# Side-chain swaps in a minibinder for a histidine phosphatase family protein

The target is a histidine phosphatase family protein.

Target sequence: MSLRLHLVRHGQTTLNAEERVQGWDDSELTEAGLAGVRETAEALRDVEFVAAYVSPLGRTVATADEILAHHPLVKPVLDDRLKELHFGSYESRPNASLLEVGDFATIGAGITAGTFEGFGGGEHSRDFVDRITQAFDDIVAAHPEGEVLVVSHGGTIQTFISRVAAYSGPPLANASVTVLERTADGWALGA

Starting binder sequence: LKEKMEKLKDPDLSFPEFIRVFNELMKEAKEKLESLKEDDSEEKKELKEIMEEAARIFVQKVFS

The predicted pose of the binder on its target:
């Protein structure tokens, strides 16, 4: 009856396992990452997806390929607007190096609000928020109802959820699925 | 600080609680670090390592 989004964070990558910053820099799924993605693919095998939207980065494409192996009639739409935040000169540096930039609570709130200027010459969060908003607005316009797969990244998915819903689940694990249902008043967390 | 660090590693901790615990841990660590004198170098190193571990967890769960 209504639109349901299945928001999937890509599987664990080598940069994730090495605890290095991964925005537009990319790395392969680990063996554990691939196993987790295959578990998610099995969990989604019986969902009747009418469409799939996928970040074009390798890790999200690899994740989507595993899921859509069970949905041969669904062709993914690659959308640059679903990419992770660009971390500029911090890309592939140790995760802890981001402490050089400032207070993480302030930065996190700024990213969600679109007021954080960006890491190391990377993407200003206003541009990040605007492209995410445009991408999801277009998905809603194209699909007033049905099940839609979205394969993207931790920062992108969390930013969208934080802007549109009250979220009380845990931080998004690699290969996790978060369901959002379109409502008259916006979005609600689904089963 | 150690109790808060263990909470950050809990996979079932809610996102709002994760953010709250992280902020409290960082505030406590920063305040302790700022209160130390120059010759307390070993304790300063320990506090910085705690902040770095917390940051790695945060980036892993929130920024990537």
């Amino acid at each position: 009856m209504s639109l349901r989004l299945h928001l999937v964070r890509h599987g664990q990558t080598t940069l994730n396992a090495e605890e290095r910053v991964q925005g537009w820099d990319d790395s392969e799924l680990t063996e554990a990452g691939l196993a987790g993605v295959r578990e998610t693919a099995e969990a989604l095998r019986d969902v009747e997806f009418v469409a799939a939207y996928v970040s074009p980065l390798g890790r999200t494409v690899a994740t989507a390929d595993e899921i859509l192996a069970h949905h041969p009639l669904v062709k993914p739409v690659l959308d640059d607007r679903l990419k992770e935040l660009h971390f500029g000169s911090y890309e592939s540096r140790p995760n802890a190096s981001l402490l050089e930039v400032g207070d993480f609570a302030t930065i996190g709130a700024g990213i969600t609000a679109g007021t954080f200027e960006g890491f190391g010459g990377g993407e200003h969060s206003r541009d990040f928020v605007d492209r995410i908003t445009q991408a999801f607005d277009d998905i809603v316009a194209a699909h007033p109802e049905g099940e839609v797969l979205v394969v993207s990244h931790g920062g992108t998915i969390q930013t969208f959820i934080s802007r549109v819903a009250a979220y009380s689940g845990p931080p998004l694990a690699n290969a996790s699925v978060t369901v959002l249902e379109r409502t008259a008043d916006g979005w609600a967390l689904g089963a | 600080l150690k109790e808060k660090m263990e909470k950050l590693k809990d996979p079932d901790l809610s996102f709002p609680e994760f953010i709250r615990v992280f902020n409290e841990l960082m505030k406590e660590a920063k305040e302790k670090l700022e209160s130390l004198k120059e010759d307390d170098s070993e304790e300063k190193k320990e506090l910085k390592e705690i902040m770095e571990e917390a940051a790695r967890i945060f980036v892993q769960k929130v920024f990537s």

All structures here are computed, and every effect on binding is a prediction that no experiment has tested.

## F15H/F58L/S64N

What happens when two binder phenylalanines become histidine and leucine, and the terminal serine becomes asparagine? Predicted binding is greatly reduced.

H15 and L58 keep the old packing partners, and H15 adds a hydrogen bond to target Q158. The longer N64 reaches target R20, Q22 and N95 but gives up serine's bonds to R9 and G154. Serine may fit this site better, although the lost phenyl rings could also matter.

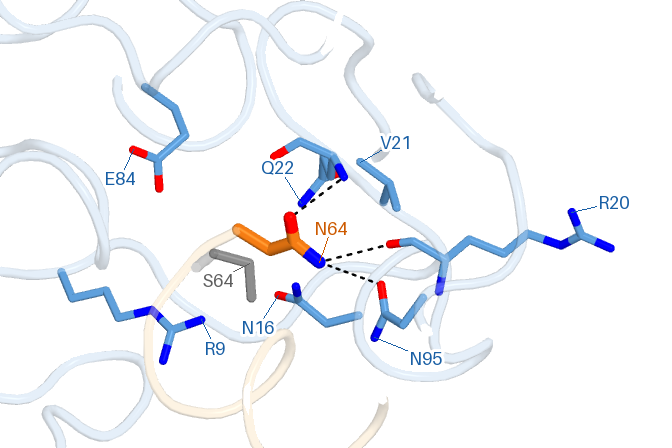
S64N, with the old side chain gray, the new one orange, and target residues including R9, R20, Q22 and N95 blue. These views use one predicted model apiece and draw its polar contacts as dashes; some don't hold up in repeat predictions, and the text doesn't count them.

## F15K/F18D/E52K

What if binder positions 15 and 18 take charges while 52 reverses its own? The variant is far less likely to bind, by the model, than the starting design.

It has no reliable placement, so its contacts cannot be read. Previously, F15 lay against target Q158, Y167 and P171, F18 against P171, and E52 against A96. Charged groups are costly to bury, so they plausibly suit the tyrosine and proline surface poorly.

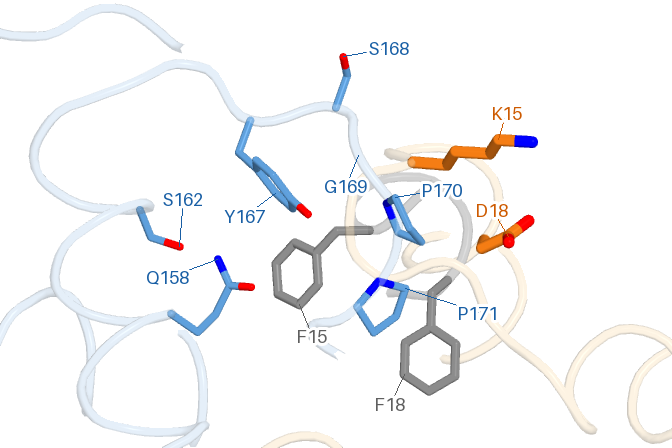
F15K and F18D laid onto the earlier design's pose, near target Q158, Y167 and P171.

## E52R/R56S/V62L

How does the binder's third helix fare with arginine at 52, serine at 56 and leucine at 62? The combination is predicted to strengthen binding and becomes the best design so far.

R52 rests on target A96, as glutamate did. S56 trades arginine's salt bridge with target E19 for hydrogen bonds to E19 and N95. Where V62 only grazed the target, L62 forms a backbone hydrogen bond with G155. The helix may sit more snugly, but no single swap can take the credit.

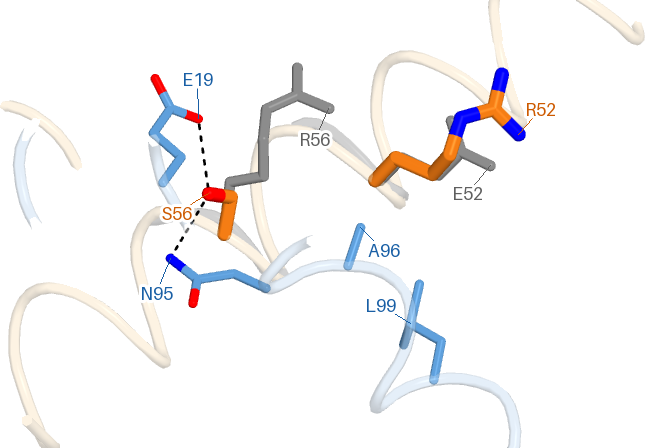
R56S and E52R beside target E19, N95, A96 and L99.

## F18L/R52E/Q60Y

Suppose binder position 52 returns to glutamate, with leucine at 18 and tyrosine at 60: what follows? The variant ranks worse than the best design so far.

L18 and E52 still touch target P171 and A96, respectively. Y60 bonds to target Q12 and N174 but loses glutamine's bond to the N16 backbone, while binder S64 loses contact with target Q22. The bulky ring may disturb this polar region.

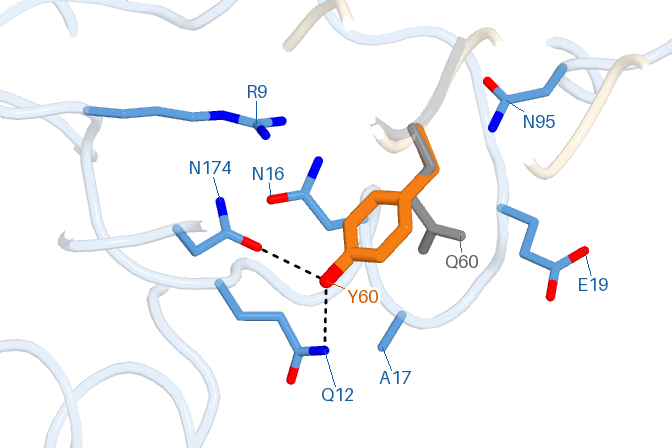
Q60Y among target R9, Q12, N16 and N174.

## F15L/F22S/R52I

What do leucine at 15, serine at 22 and isoleucine at 52 do for the binder? Together they are predicted to weaken binding.

L15 and I52 retain their predecessors' partners. S22, however, no longer packs against target F104, and binder P16 slips off target S168. Replacing contact between two aromatic rings with a small polar group is a likely cost.

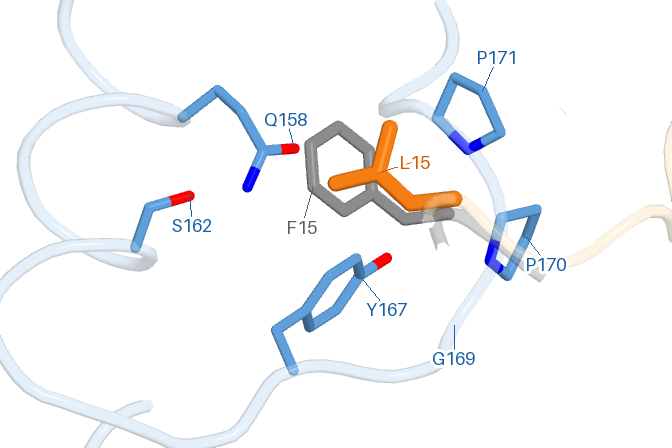
F15L beside target Q158, Y167 and G169.

## P16Q/F22M/S56K

Where does a binder with glutamine at 16, methionine at 22 and lysine at 56 land? It ranks far worse.

Q16 loses proline's contact with target S168, and M22, though hydrophobic, does not hold on to F104. K56 leans on target A96 in place of serine's bonds to E19 and N95. Binder Q60 and S64 also lose bonds to the target backbone, so the penalty may be spread across the interface.

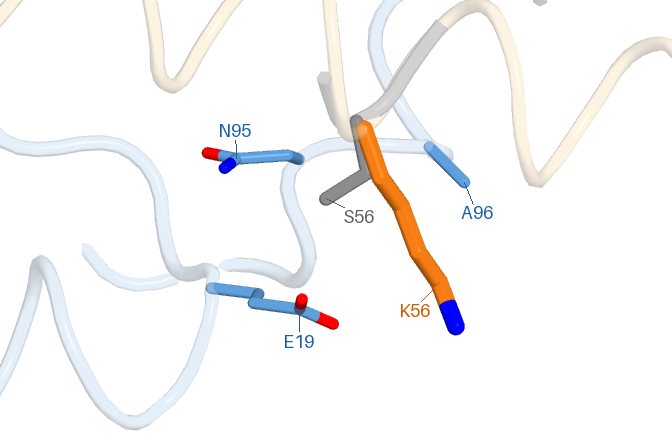
S56K near target E19, N95 and A96.

## A55I/Q60L/S64H

How does the complex respond to isoleucine at binder position 55, leucine at 60 and histidine at 64? These swaps are predicted to destabilize it.

I55 adds target L98 to alanine's contacts. But L60 has no side-chain amide to bond with the backbone of target N16, and H64 loses the backbone bonds to R9 and G154 while reaching R20. This echoes S64N and suggests that larger residues displace the binder's tail.

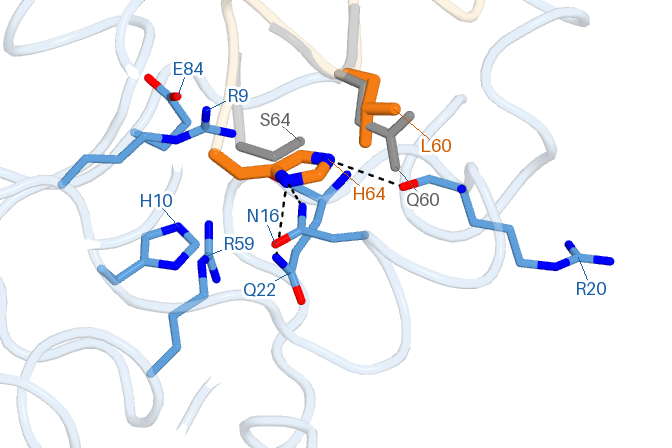
S64H and Q60L among target R9, H10, N16, R20, Q22 and E84.

## N23V/R52L/F58L

What comes of placing valine at binder position 23 and leucines at 52 and 58? Predicted binding is reduced.

V23 remains at the fringe of target A105, L52 stays on A96, and L58 stays on F104. Elsewhere, binder S56 loses its bond to target N95, while binder M26 gains contact with target L99. These small shifts do not clearly explain the result.

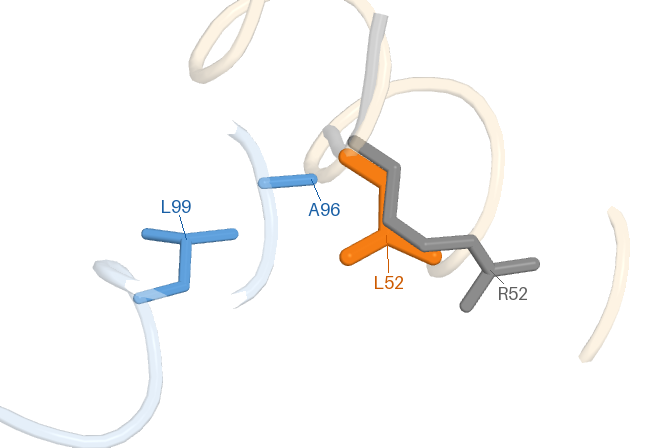
R52L beside target A96 and L99.

## P11Y/F15R/F63K

What if binder position 11 becomes tyrosine and the phenylalanines at 15 and 63 turn positive? Binding is predicted to weaken sharply.

Y11, like proline, only brushes target P170. R15 bonds to target Q158 but leaves Y167. K63 makes only glancing contact where phenylalanine nestled against target F87 and I111, a hydrophobic patch that probably offers little compensation for burying a charge.

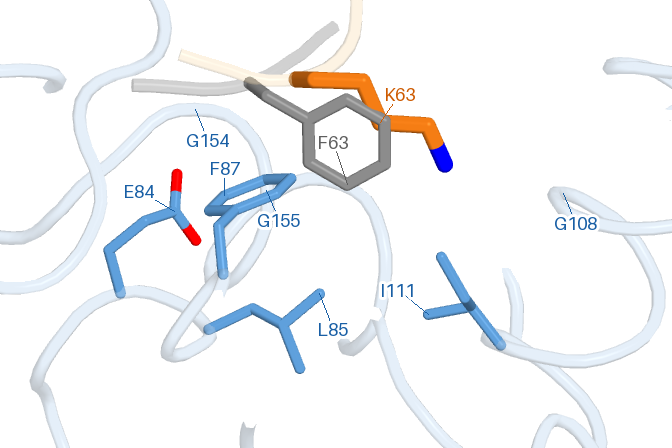
F63K near target E84, F87, I111 and G155.

## A55V/Q60N/F63L

How do valine at 55, asparagine at 60 and leucine at 63 serve the binder? Predicted binding is improved, and this variant is carried forward as the best design so far.

V55 reaches target L98 as well as L99 and F104. N60 keeps the bond to the backbone of target N16 and adds one to N95. L63 still packs against target F87 and I111, so that contact needs no ring. The added packing and amide bond may outweigh losses elsewhere, including binder S64's bonds to target H10 and Q22, though the swaps are not tested separately.

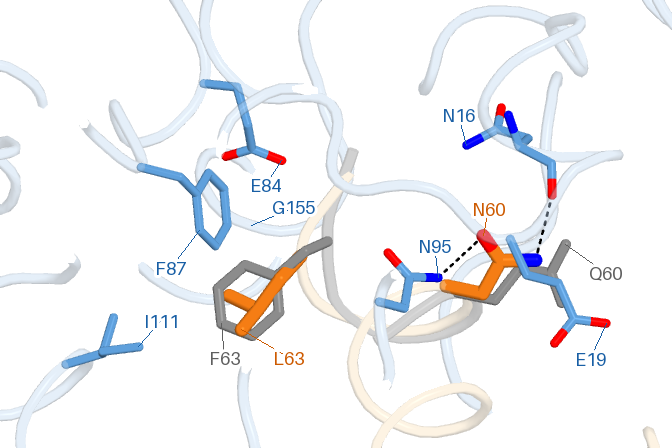
F63L and Q60N with target N16, F87, N95 and I111.

## V59D/K61D/S64W

What is the effect of aspartates at binder positions 59 and 61, with tryptophan at 64? The model finds binding much less likely and settles on no dependable arrangement.

V59 had packed against target N95, L98 and F104, K61 against P171, and S64 had bonded to R9, N16, E84 and G154. Charge against nonpolar surfaces and a large ring in a tight polar site are both plausible causes.

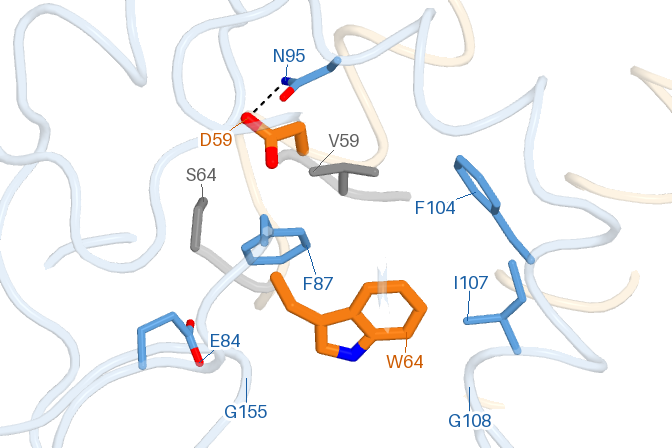
S64W and V59D with target E84, F87, N95 and F104.

## F22Y/R52Q/L62H

How does the binder rank with tyrosine at 22, glutamine at 52 and histidine at 62? It ranks worse than the best design so far.

Each swapped position keeps its contacts, and Y22 adds target A105. The losses lie elsewhere: binder F18 leaves target P171, binder N23 leaves A105, and binder N60 loses its bond to N95. The new side chains may be unsettling other parts of the interface.

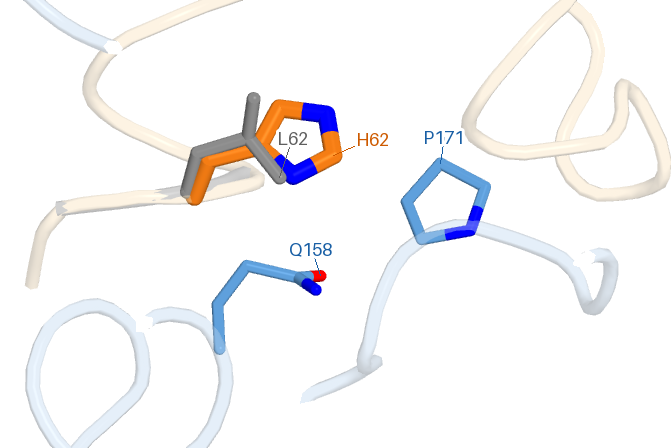
L62H beside target Q158 and P171.

## L13Q/M51Q/L62I

What changes with glutamines at binder positions 13 and 51 and isoleucine at 62? Predicted binding is essentially unchanged, and the swaps are not kept.

Position 13 still hardly meets the target, and Q51 lies on target L99 as methionine did. I62 preserves both the backbone bond to target G155 and the packing against P171, suggesting that a similar branched side chain can stand in for leucine.

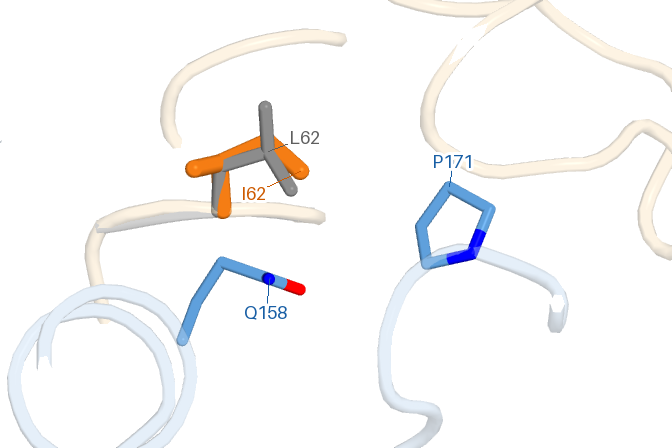
L62I beside target Q158 and P171.

## L13I/F22Y/L62E

And if binder position 62 takes glutamate, alongside isoleucine at 13 and tyrosine at 22? The variant is predicted to destabilize the complex.

I13 gains contact with target P171 and Y22 with A105. E62 keeps its backbone bond but no longer packs against P171. Binder V55 loses target F104, and binder S56 and N60 lose their bonds to target N95. Glutamate may suit the proline surface poorly, but both variants containing F22Y lose that N60 bond, so tyrosine is also suspect.

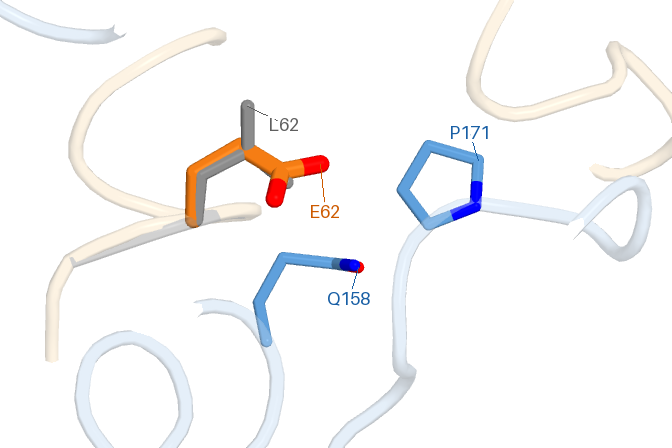
L62E beside target Q158 and P171.

## L13R/F58Y/L63G

What results from arginine at binder position 13, tyrosine at 58 and glycine at 63? This variant is less likely to bind, by the model.

R13 stays peripheral, and Y58 remains on target F104. G63 gains a backbone bond to target R9 but has no side chain to cover F87 and I111, and binder N60 again loses its bond to N95. As with F63K, leaving the hydrophobic patch uncovered probably contributes.

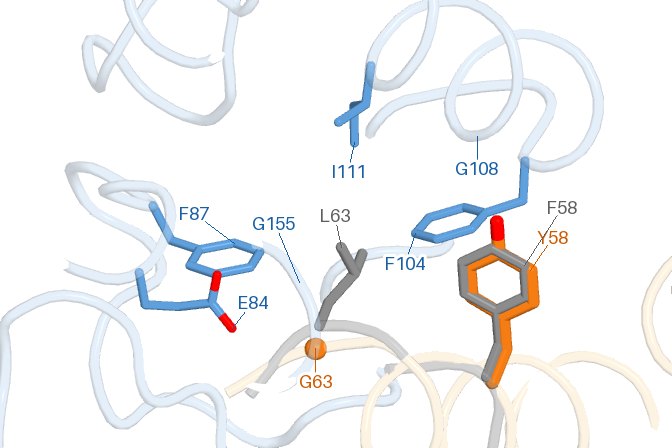
L63G and F58Y with target F87, F104 and I111.

## E52R/A55V/R56S/Q60N/V62L/F63L

The best design overall carries these swaps, ranks better than the start and has a confidently predicted interface.

Final sequence: LKEKMEKLKDPDLSFPEFIRVFNELMKEAKEKLESLKEDDSEEKKELKEIMREAVSIFVNKLLS

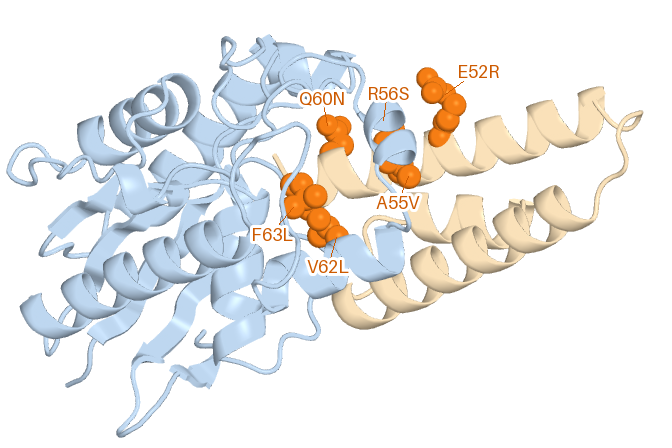
The final complex, with the target pale blue, the binder pale orange and side chains that differ from the start as orange spheres.

So what does this target want from a binder? The predictions favor hydrophobic cover for target L98, L99 and F104, supplied by binder phenylalanines at 22 and 58 and valines at 55 and 59. They also favor leucine at 63 against target F87 and I111. Along target Y167 to P171, they favor keeping binder F15, P16 and F18, with leucine or isoleucine at 62.

In the polar region, compact hydrogen-bonding residues fare best: binder S56 by target E19, N60 between target N16 and N95, and S64 by target R9 and G154. Because swaps always come in groups, each preference is an inference. Taken together, the predictions argue against putting charges on the hydrophobic contacts, replacing F22, removing the side chain at 63 or enlarging the terminal serine, even when a swap brings new hydrogen bonds.